# Fitting a minibinder to the acidic strands of an acetyltransferase

A glutamate sits on a β-strand in the middle of this binding site, with more acidic side chains and several aromatic rings around it. It belongs to our target, the [ribosomal protein bS18]-alanine N-acetyltransferase from Lachnospiraceae. Facing it is a helical minibinder of 88 residues.

Target sequence: MEEIRILEMTEEHVPQVAAIEAEVFTCPWSPKGFLDTLYQDNVRFFVAVKEISGETLVAGYCGIYMAADEGEITNVAVKPGFRRGHMGDALLETVISHCECNGISQIFLEVRVSNEAAIRLYKKHGFATVGIRKNFYEKPAEDAYIMCRKNCP

Starting binder: MSSLKEQIKELLKEIKELIDKIKNEEAKKKFEEIAKEILKLEDKEKMKAIKKLFKLLRKQFKPEGDYRDEYMKIREMIYKIYKEIKKQ

Here is the predicted structure of the unmutated complex.
């Protein structure tokens, strides 16, 4: 009954996704922003869900934007209470599989240089550091690694 | 039906509107250099030039910043142009 499933984001998930976004990030997207992605072919969000007492709980999400043959991962966001369940791995595997099915040759992301846990997660899934953007992040100011995964044809 | 040329012109307009909001004259100059030549390039080279313009934007604006909606629109336009070039 507490199995985690990865689903494509639907309209019903958006309130919980937006709540996680607001909890985790300093400049959170609004619910409208997430809703708008449902009508764009070049973007997909995936949610990690659990069924608890007949209710669907969104425990995490990950988005992918596609431009030309390249993908851009926004973030892998997991509610603090669910970070020990390999949820980030499952979300990332799903996004990578989606990219491969859609002819995406490379996937890029930015990550704070101090975020050792996220960097380990990305490296585990085939991402490698390919650059640094100085002072890319704010609140606090911090450099970003640019990481890239090259997908097989 | 918009032609590939018209779609690229519209993309350039959207990128220019965003680039013009920054105080970085070097970036504006680089945009103009690429935009001047892009319509004369072969389709494969047009796509490379479009990717360069998009990377120029990424240096100036964060994906999750004040211009998130403009970024999404530009990404979608690039996606559609790419799909059309690949069909040909």
């Amino acid at each position: 009954m507490e199995e985690i499933r990865i689903l494509e984001m639907t309209e019903e998930h958006v309130p919980q996704v937006a709540a996680i976004e607001a909890e985790v990030f300093t400049c959170p997207w609004s619910p409208k922003g997430f809703l708008d992605t449902l009508y764009q072919d070049n973007v997909r969000f995936f949610v990690a869900v659990k069924e608890i007492s007949g209710e669907t709980l969104v425990a995490g999400y990950c988005g992918i934007y596609m431009a030309a043959d390249e993908g851009e991962i926004t973030n892998v966001a997991v509610k603090p209470g669910f970070r020990r369940g390999h949820m980030g791995d499952a979300l990332l595997e799903t996004v990578i599989s989606h990219c491969e099915c859609n002819g995406i040759s490379q996937i890029f992301l930015e990550v704070r240089v101090s975020n050792e846990a996220a960097i380990r997660l990305y490296k585990k899934h085939g991402f490698a550091t390919v650059g640094i953007r100085k002072n890319f992040y704010e609140k606090p100011a911090e450099d970003a690694y640019i990481m890239c995964r090259k997908n097989c044809p | 039906m918009s032609s590939l040329k018209e779609q690229i012109k519209e993309l350039l307009k959207e990128i220019k509107e965003l680039i013009d909001k920054i105080k970085n004259e070097e970036a504006k100059k680089k945009f103009e250099e690429i935009a001047k030549e892009i319509l004369k390039l072969e389709d494969k080279e047009k796509m490379k030039a479009i990717k360069k313009l998009f990377k120029l934007l990424r240096k100036q604006f964060k994906p999750e910043g004040d211009y998130r909606d403009e970024y999404m629109k530009i990404r979608e336009m690039i996606y559609k142009i790419y799909k059309e070039i690949k069909k040909q």

Every structure and outcome here is a computed prediction, and none comes from a measurement.

That glutamate is target E72, and at the start it forms a salt bridge with binder R75. The binder meets the site with helix 3, helix 4 and the loop between them. Each variant is built on the running best, the top design so far. Target residues are labelled as such, and all other positions belong to the binder.

## The two helices and their connecting loop

The first variant makes three changes in helix 4: R68→Q, D69→I and E76→Y. On this prediction, they would make binding weaker. In the starting design, R68 forms a salt bridge with target E21 and lies against target W29, which binder D69 only grazes. E76 rests on target Q40 and N42. The variant cannot be placed reliably on the target, so its new contacts are unknown. Losing the arginine's charge is one plausible cost.

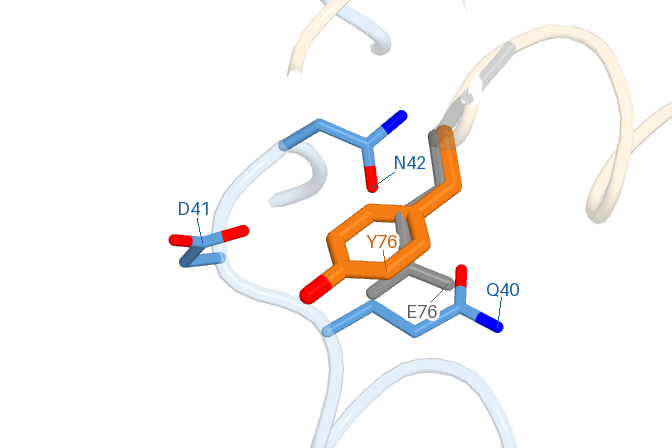
E76→Y near target Q40, D41 and N42, with the old side chain in gray, the new one in orange and target residues in blue. Dashes in these pictures mark polar contacts in a single prediction; only those that persist from model to model count as bonds in the text.

Next come F54→K and R58→H in helix 3, with Y79→V in helix 4. Seemingly, this variant's predicted affinity is lower than that of the starting design. F54 normally leans on target A67, while R58 lies across target E72 and pairs with target E110. Y79 covers target D41, N42 and M66. No dependable pose emerges, but a shorter, mostly neutral histidine and a small valine would probably give up both charge pairing and surface.

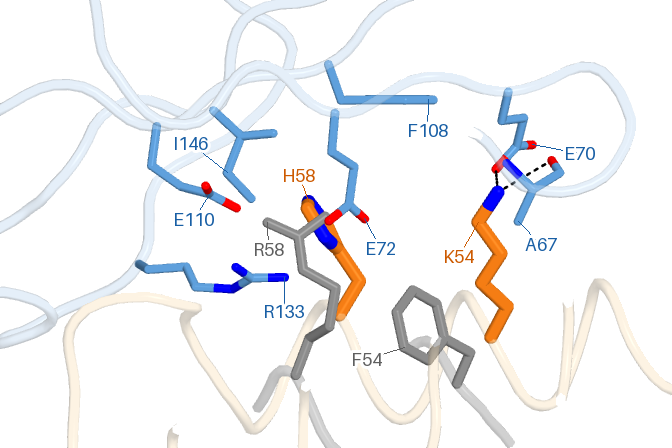
R58→H and F54→K, with target residues including A67, E70, E72 and E110.

Another variant combines F54→A, E64→M in the loop and Y82→L in helix 4. This leaves the binder's modelled hold on the target looser. E64 has little to lose, since it only brushes target C27, T74 and N75. The two rings do more, with F54 against target A67 and Y82 against target A68 and D69. Removing both may cost packing, though the variant's position is too uncertain to tell.

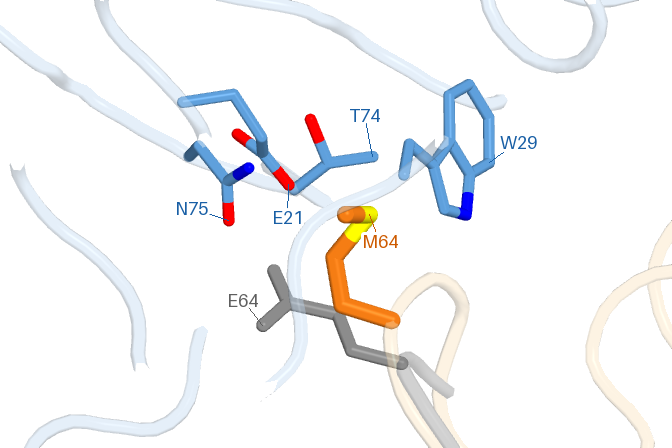
E64→M beside target E21, W29, T74 and N75.

Introduced into the running best, which is still the starting design, F54→T, P63→Y and E64→R produce a large gain in predicted binding. T54 keeps the contact with target A67 and adds target A68 and E70. In the loop, P63 only skimmed target F136, whereas Y63 rests on target Y65 and E72 and makes a backbone hydrogen bond to target W29. R64 forms a salt bridge with target E21, lies against target F25 and hydrogen-bonds to the backbone of target T74. Elsewhere, R75 leaves target Y65 and picks up a salt bridge with target E70.

Replacing an acid with a long, positive side chain near target E21 is an appealing explanation, but the three changes arrive together and share the credit. All are carried forward.

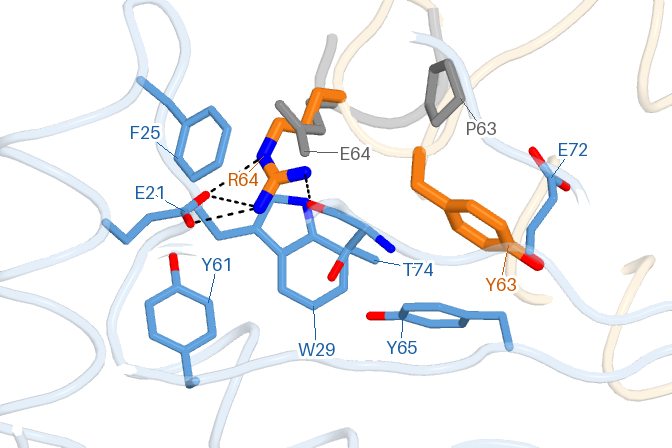
E64→R and P63→Y among target residues including E21, F25, W29, Y65, E72 and T74.

## Around the target's glutamates

What R58→S, R64→A and Y71→E do to computed binding is weaken it sharply. In the new running best, R58 lies along target E70, E72 and F108, with a salt bridge to target E70 and a backbone hydrogen bond to target R133. Y71, in helix 4, hydrogen-bonds to target E72. The variant has no trustworthy pose. It strips away two arginines that pair with glutamates and puts an acid near target E72, so poor charge matching is a likely cause.

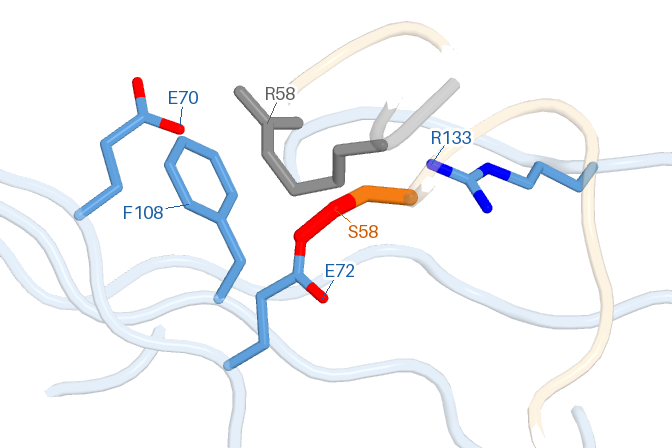
R58→S facing target E70, E72, F108 and R133.

Once R58→K, R68→Y and E76→D are in the sequence, affinity is expected to be much lower. Before the changes, R68 rests on target W29 and hydrogen-bonds to the backbone of target C27, while E76 touches target Q40 and N42. Afterwards, the binder's placement is unresolved. Lysine keeps the charge at 58 but lacks arginine's flat, hydrogen-bonding head. That may matter, although either helix 4 change could also be responsible.

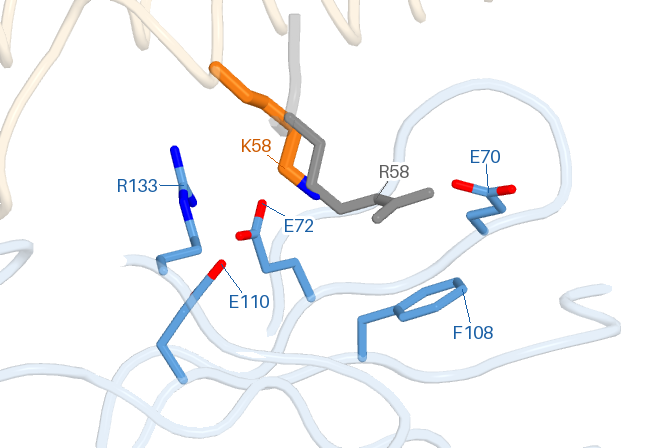
R58→K with target E70, E72, F108, E110 and R133.

The next variant carries Q60→N at the end of helix 3, along with R64→F and R75→I. As modelled, these would make binding weaker. N60 grazes target R133, just as Q60 does. F64 abandons target E21, F25 and T74 to settle against target F136 and Y137. I75 touches target Y65 and A67 but cannot keep the salt bridges to target E70 and E72. T54 and Y63 also lose some packing. The new hydrophobic contacts apparently fail to repay these losses.

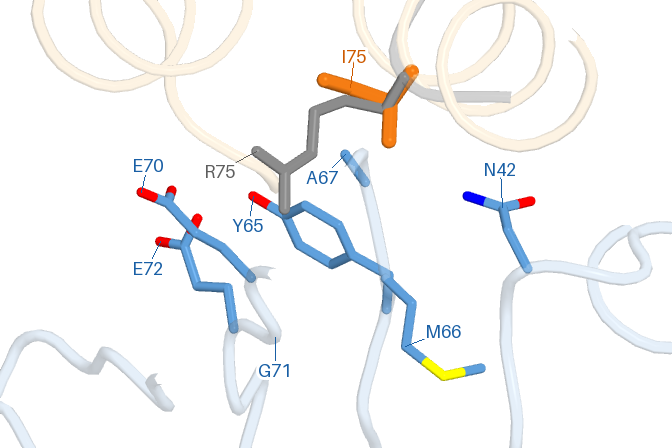
R75→I amid target residues including Y65, A67, E70 and E72.

With R58→L and Y63→W, predicted affinity appears far lower than that of the running best. Leucine cannot reproduce the salt bridge from R58 to target E70, and tryptophan may be too bulky where Y63 meets target Y65 and E72. Both ideas are inferences from the old contacts, because the variant finds no convincing pose.

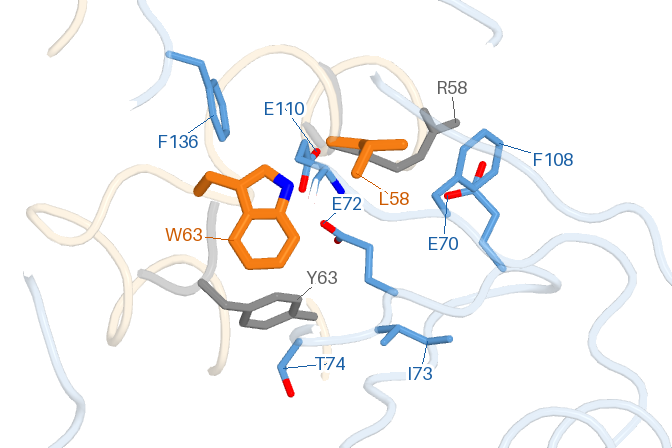
Y63→W and R58→L, laid onto the earlier design's pose, near target residues including E70, E72, T74 and F108.

## Along the target's hairpin

Combining T54→E, Q60→M and I78→V leaves the binder's computed grip much looser. T54 and helix 4's I78 both sit against target A67 and A68, where one strand turns back into the next. Q60 makes only a glancing contact with target R133. The new arrangement is uncertain, but a glutamate at 54 could be repelled by target D69 and E70, and valine offers the alanines less surface than isoleucine does.

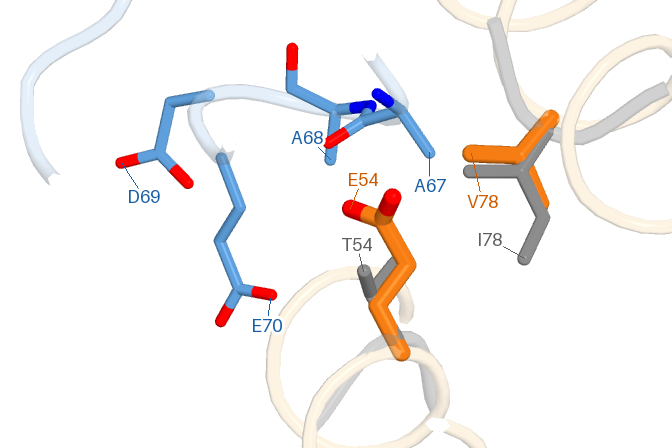
T54→E and I78→V, laid onto the earlier design's pose, beside target A67, A68, D69 and E70.

Introduced into the running best, Y63→L and E76→A produce essentially no net change in predicted binding. L63 still covers target Y65 and E72 and adds target T74, though the backbone hydrogen bond to target W29 goes. A76 gives up target Q40 and hardly reaches target N42. R58 also slips off target E72, and R75 loses its bridge to target E70. Unless opposing effects cancel, neither the ring at 63 nor the acid at 76 seems essential. The changes are not kept.

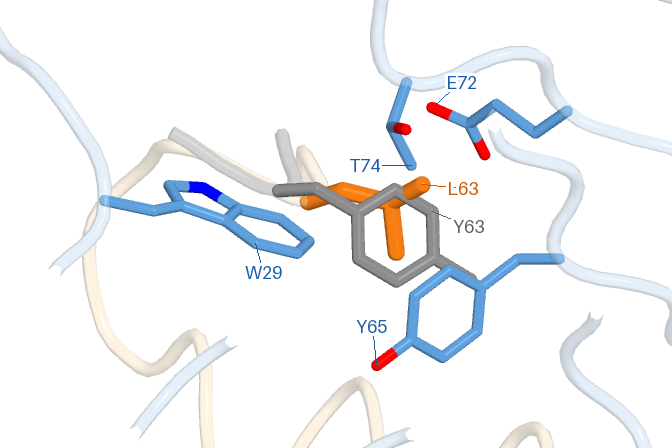
Y63→L next to target W29, Y65, E72 and T74.

What K62→S and R75→G do to modelled binding is strengthen it. In the loop, K62 rests on target F136 and hydrogen-bonds to its backbone. S62 keeps the packing and bonds to target E110 instead. G75 surrenders the salt bridges to target E70 and E72, retaining only faint contact with target N42, M66 and A67. Meanwhile, F61 gains a backbone hydrogen bond to target R133, and M72 leaves target W29.

The contacts do not readily explain a gain that comes with lost salt bridges. Smaller side chains may let the binder seat more comfortably, but neither change is tested alone. Both enter the running best.

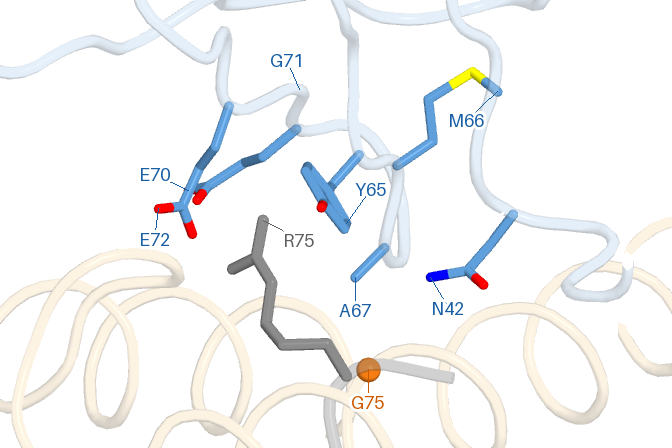
R75→G opposite target residues including N42, M66, A67, E70 and E72.

## The loop and the central strand

Once K59→E, Y63→P and Y71→K are in the sequence, affinity is predicted to be higher. E59, in helix 3, keeps the backbone hydrogen bond that K59 makes to target R133. The restored P63 trades target Y65 for target T74, stays on target E72 and makes a backbone hydrogen bond to target W29. K71 lies against target Y65 and replaces the tyrosine's hydrogen bond to target E72 with a salt bridge.

Nearby, R64 engages target T74 more fully and R68 bonds to the backbone of target G33. F61 loses its backbone bond, and E76 and Y79 shed some packing. Lysine plausibly gives target E72 a positive partner in place of the departed R75, though its effect is not isolated. All three changes are carried forward.

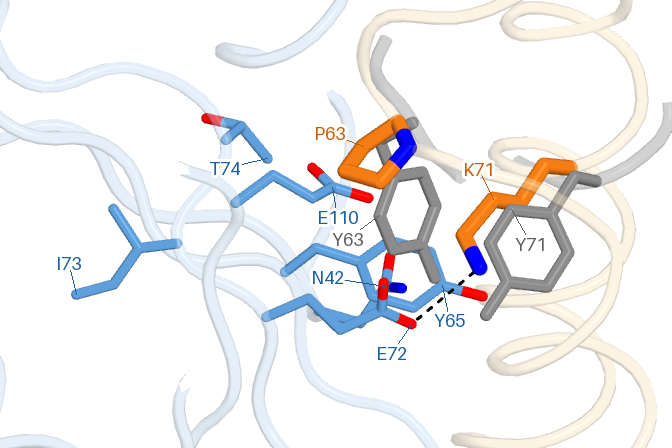
Y63→P and Y71→K with target residues including Y65, E72 and T74.

The next variant pairs S2→K with P63→Y. On this prediction, binding would be about the same. Position 2, near the binder's N-terminus, has no lasting contact with the target in either form. Y63 rests on target Y65 and E72, giving up proline's contacts with target W29 and T74. Y79 regains target M66, while K71 loses target Y65, M72 loses target V43 and R64 loses its bond to target T74. The exchanges appear to balance, and the running best keeps its proline.

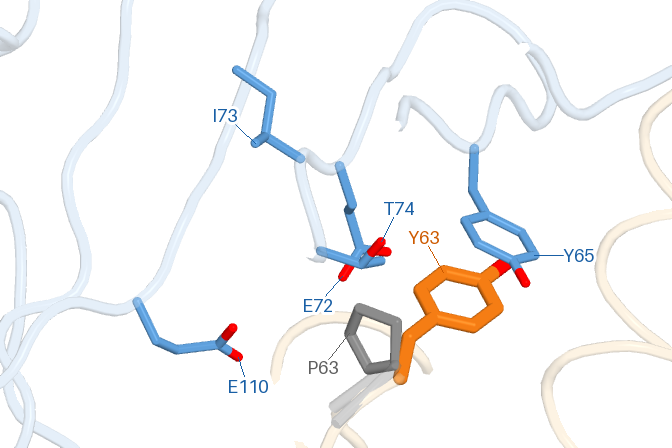
P63→Y beside target Y65, E72, I73, T74 and E110.

Seemingly, a variant with R58→D, F61→L and M72→L has far lower computed affinity than the running best. D58 keeps the backbone hydrogen bond to target R133 and still touches target E72. However, it loses the salt bridge and the contact with target F108, and it brings negative charge close to target E70 and E72.

The other changes look milder. Loop residue 61 only skims the target either way, and in helix 4, L72 keeps methionine's contacts with target Q40 and Y65 while losing target V43. Repulsion at 58 is the likeliest explanation.

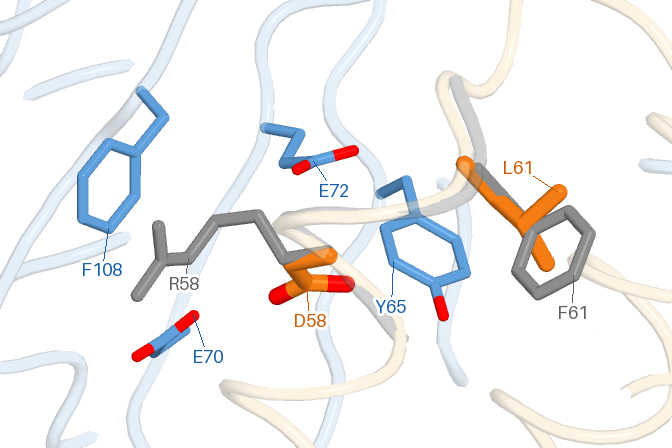
R58→D and F61→L near target Y65, E70, E72 and F108.

Pairing P63→Y with K87→A leaves the binder's predicted hold much as it was. Position 87, at the end of helix 4, makes no consistent target contact before or after. Y63 adds target Y65 to the packing on target E72 and T74, but lacks the backbone bond to target W29. Y79 again recovers target M66, while R58, K71 and M72 each lose some packing. Tyrosine and proline once more look interchangeable here, and neither change is kept.

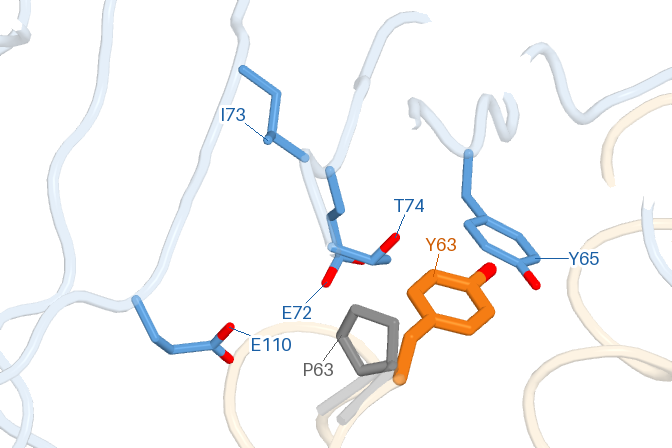
P63→Y with target Y65, E72, I73, T74 and E110 around it.

## The whole interface

The best design overall is the one that gains E59, P63 and K71, and its predicted binding is far stronger than at the start, with a confidently modelled interface. Relative to the starting binder, it carries F54→T, K59→E, K62→S, E64→R, Y71→K and R75→G.

Final binder: MSSLKEQIKELLKEIKELIDKIKNEEAKKKFEEIAKEILKLEDKEKMKAIKKLTKLLREQFSPRGDYRDEKMKIGEMIYKIYKEIKKQ

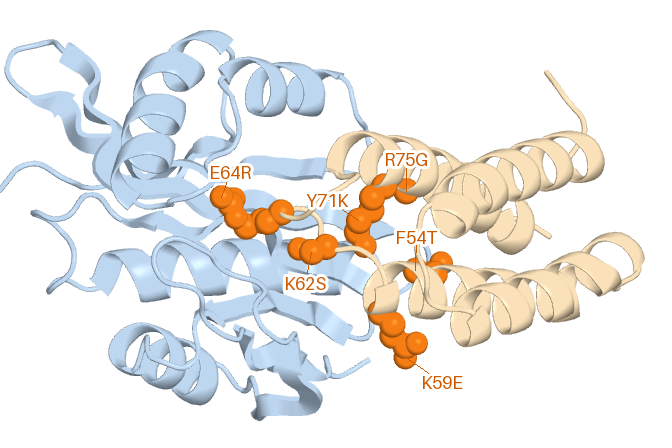
The final complex, with the target in pale blue, the binder in pale orange and side chains that differ from the start as orange spheres.

The predictions favor positive charges aimed at particular glutamates. Arginine at 58 pairs with target E70, arginine at 64 with target E21, and lysine at 71 with target E72. Each long side chain also lies against an aromatic ring, on target F108, F25 and Y65 respectively. Placement seems to matter more than total charge, since the favored design has a small, polar serine at 62 and a glycine at 75, where it began with basic residues.

Around that core, the models favor a compact, neutral threonine at 54 and hydrophobic bulk from I78 and Y82 over the target's hairpin alanines. K51 pairs with target D69, R68 covers target W29, M72 meets target V43 and Y65, and Y79 rests on target D41 and N42. Position 63 accepts proline, tyrosine or leucine, and position 76 appears to tolerate alanine.

Because the changes come in groups, these preferences remain inferences. The predictions argue against acids at 54, 58 or 71, which face the target's own acids, and against giving up the arginines at 64 and 68. Most consistently, they favor keeping R58: every variant that replaces it, even with lysine, is predicted to bind more weakly.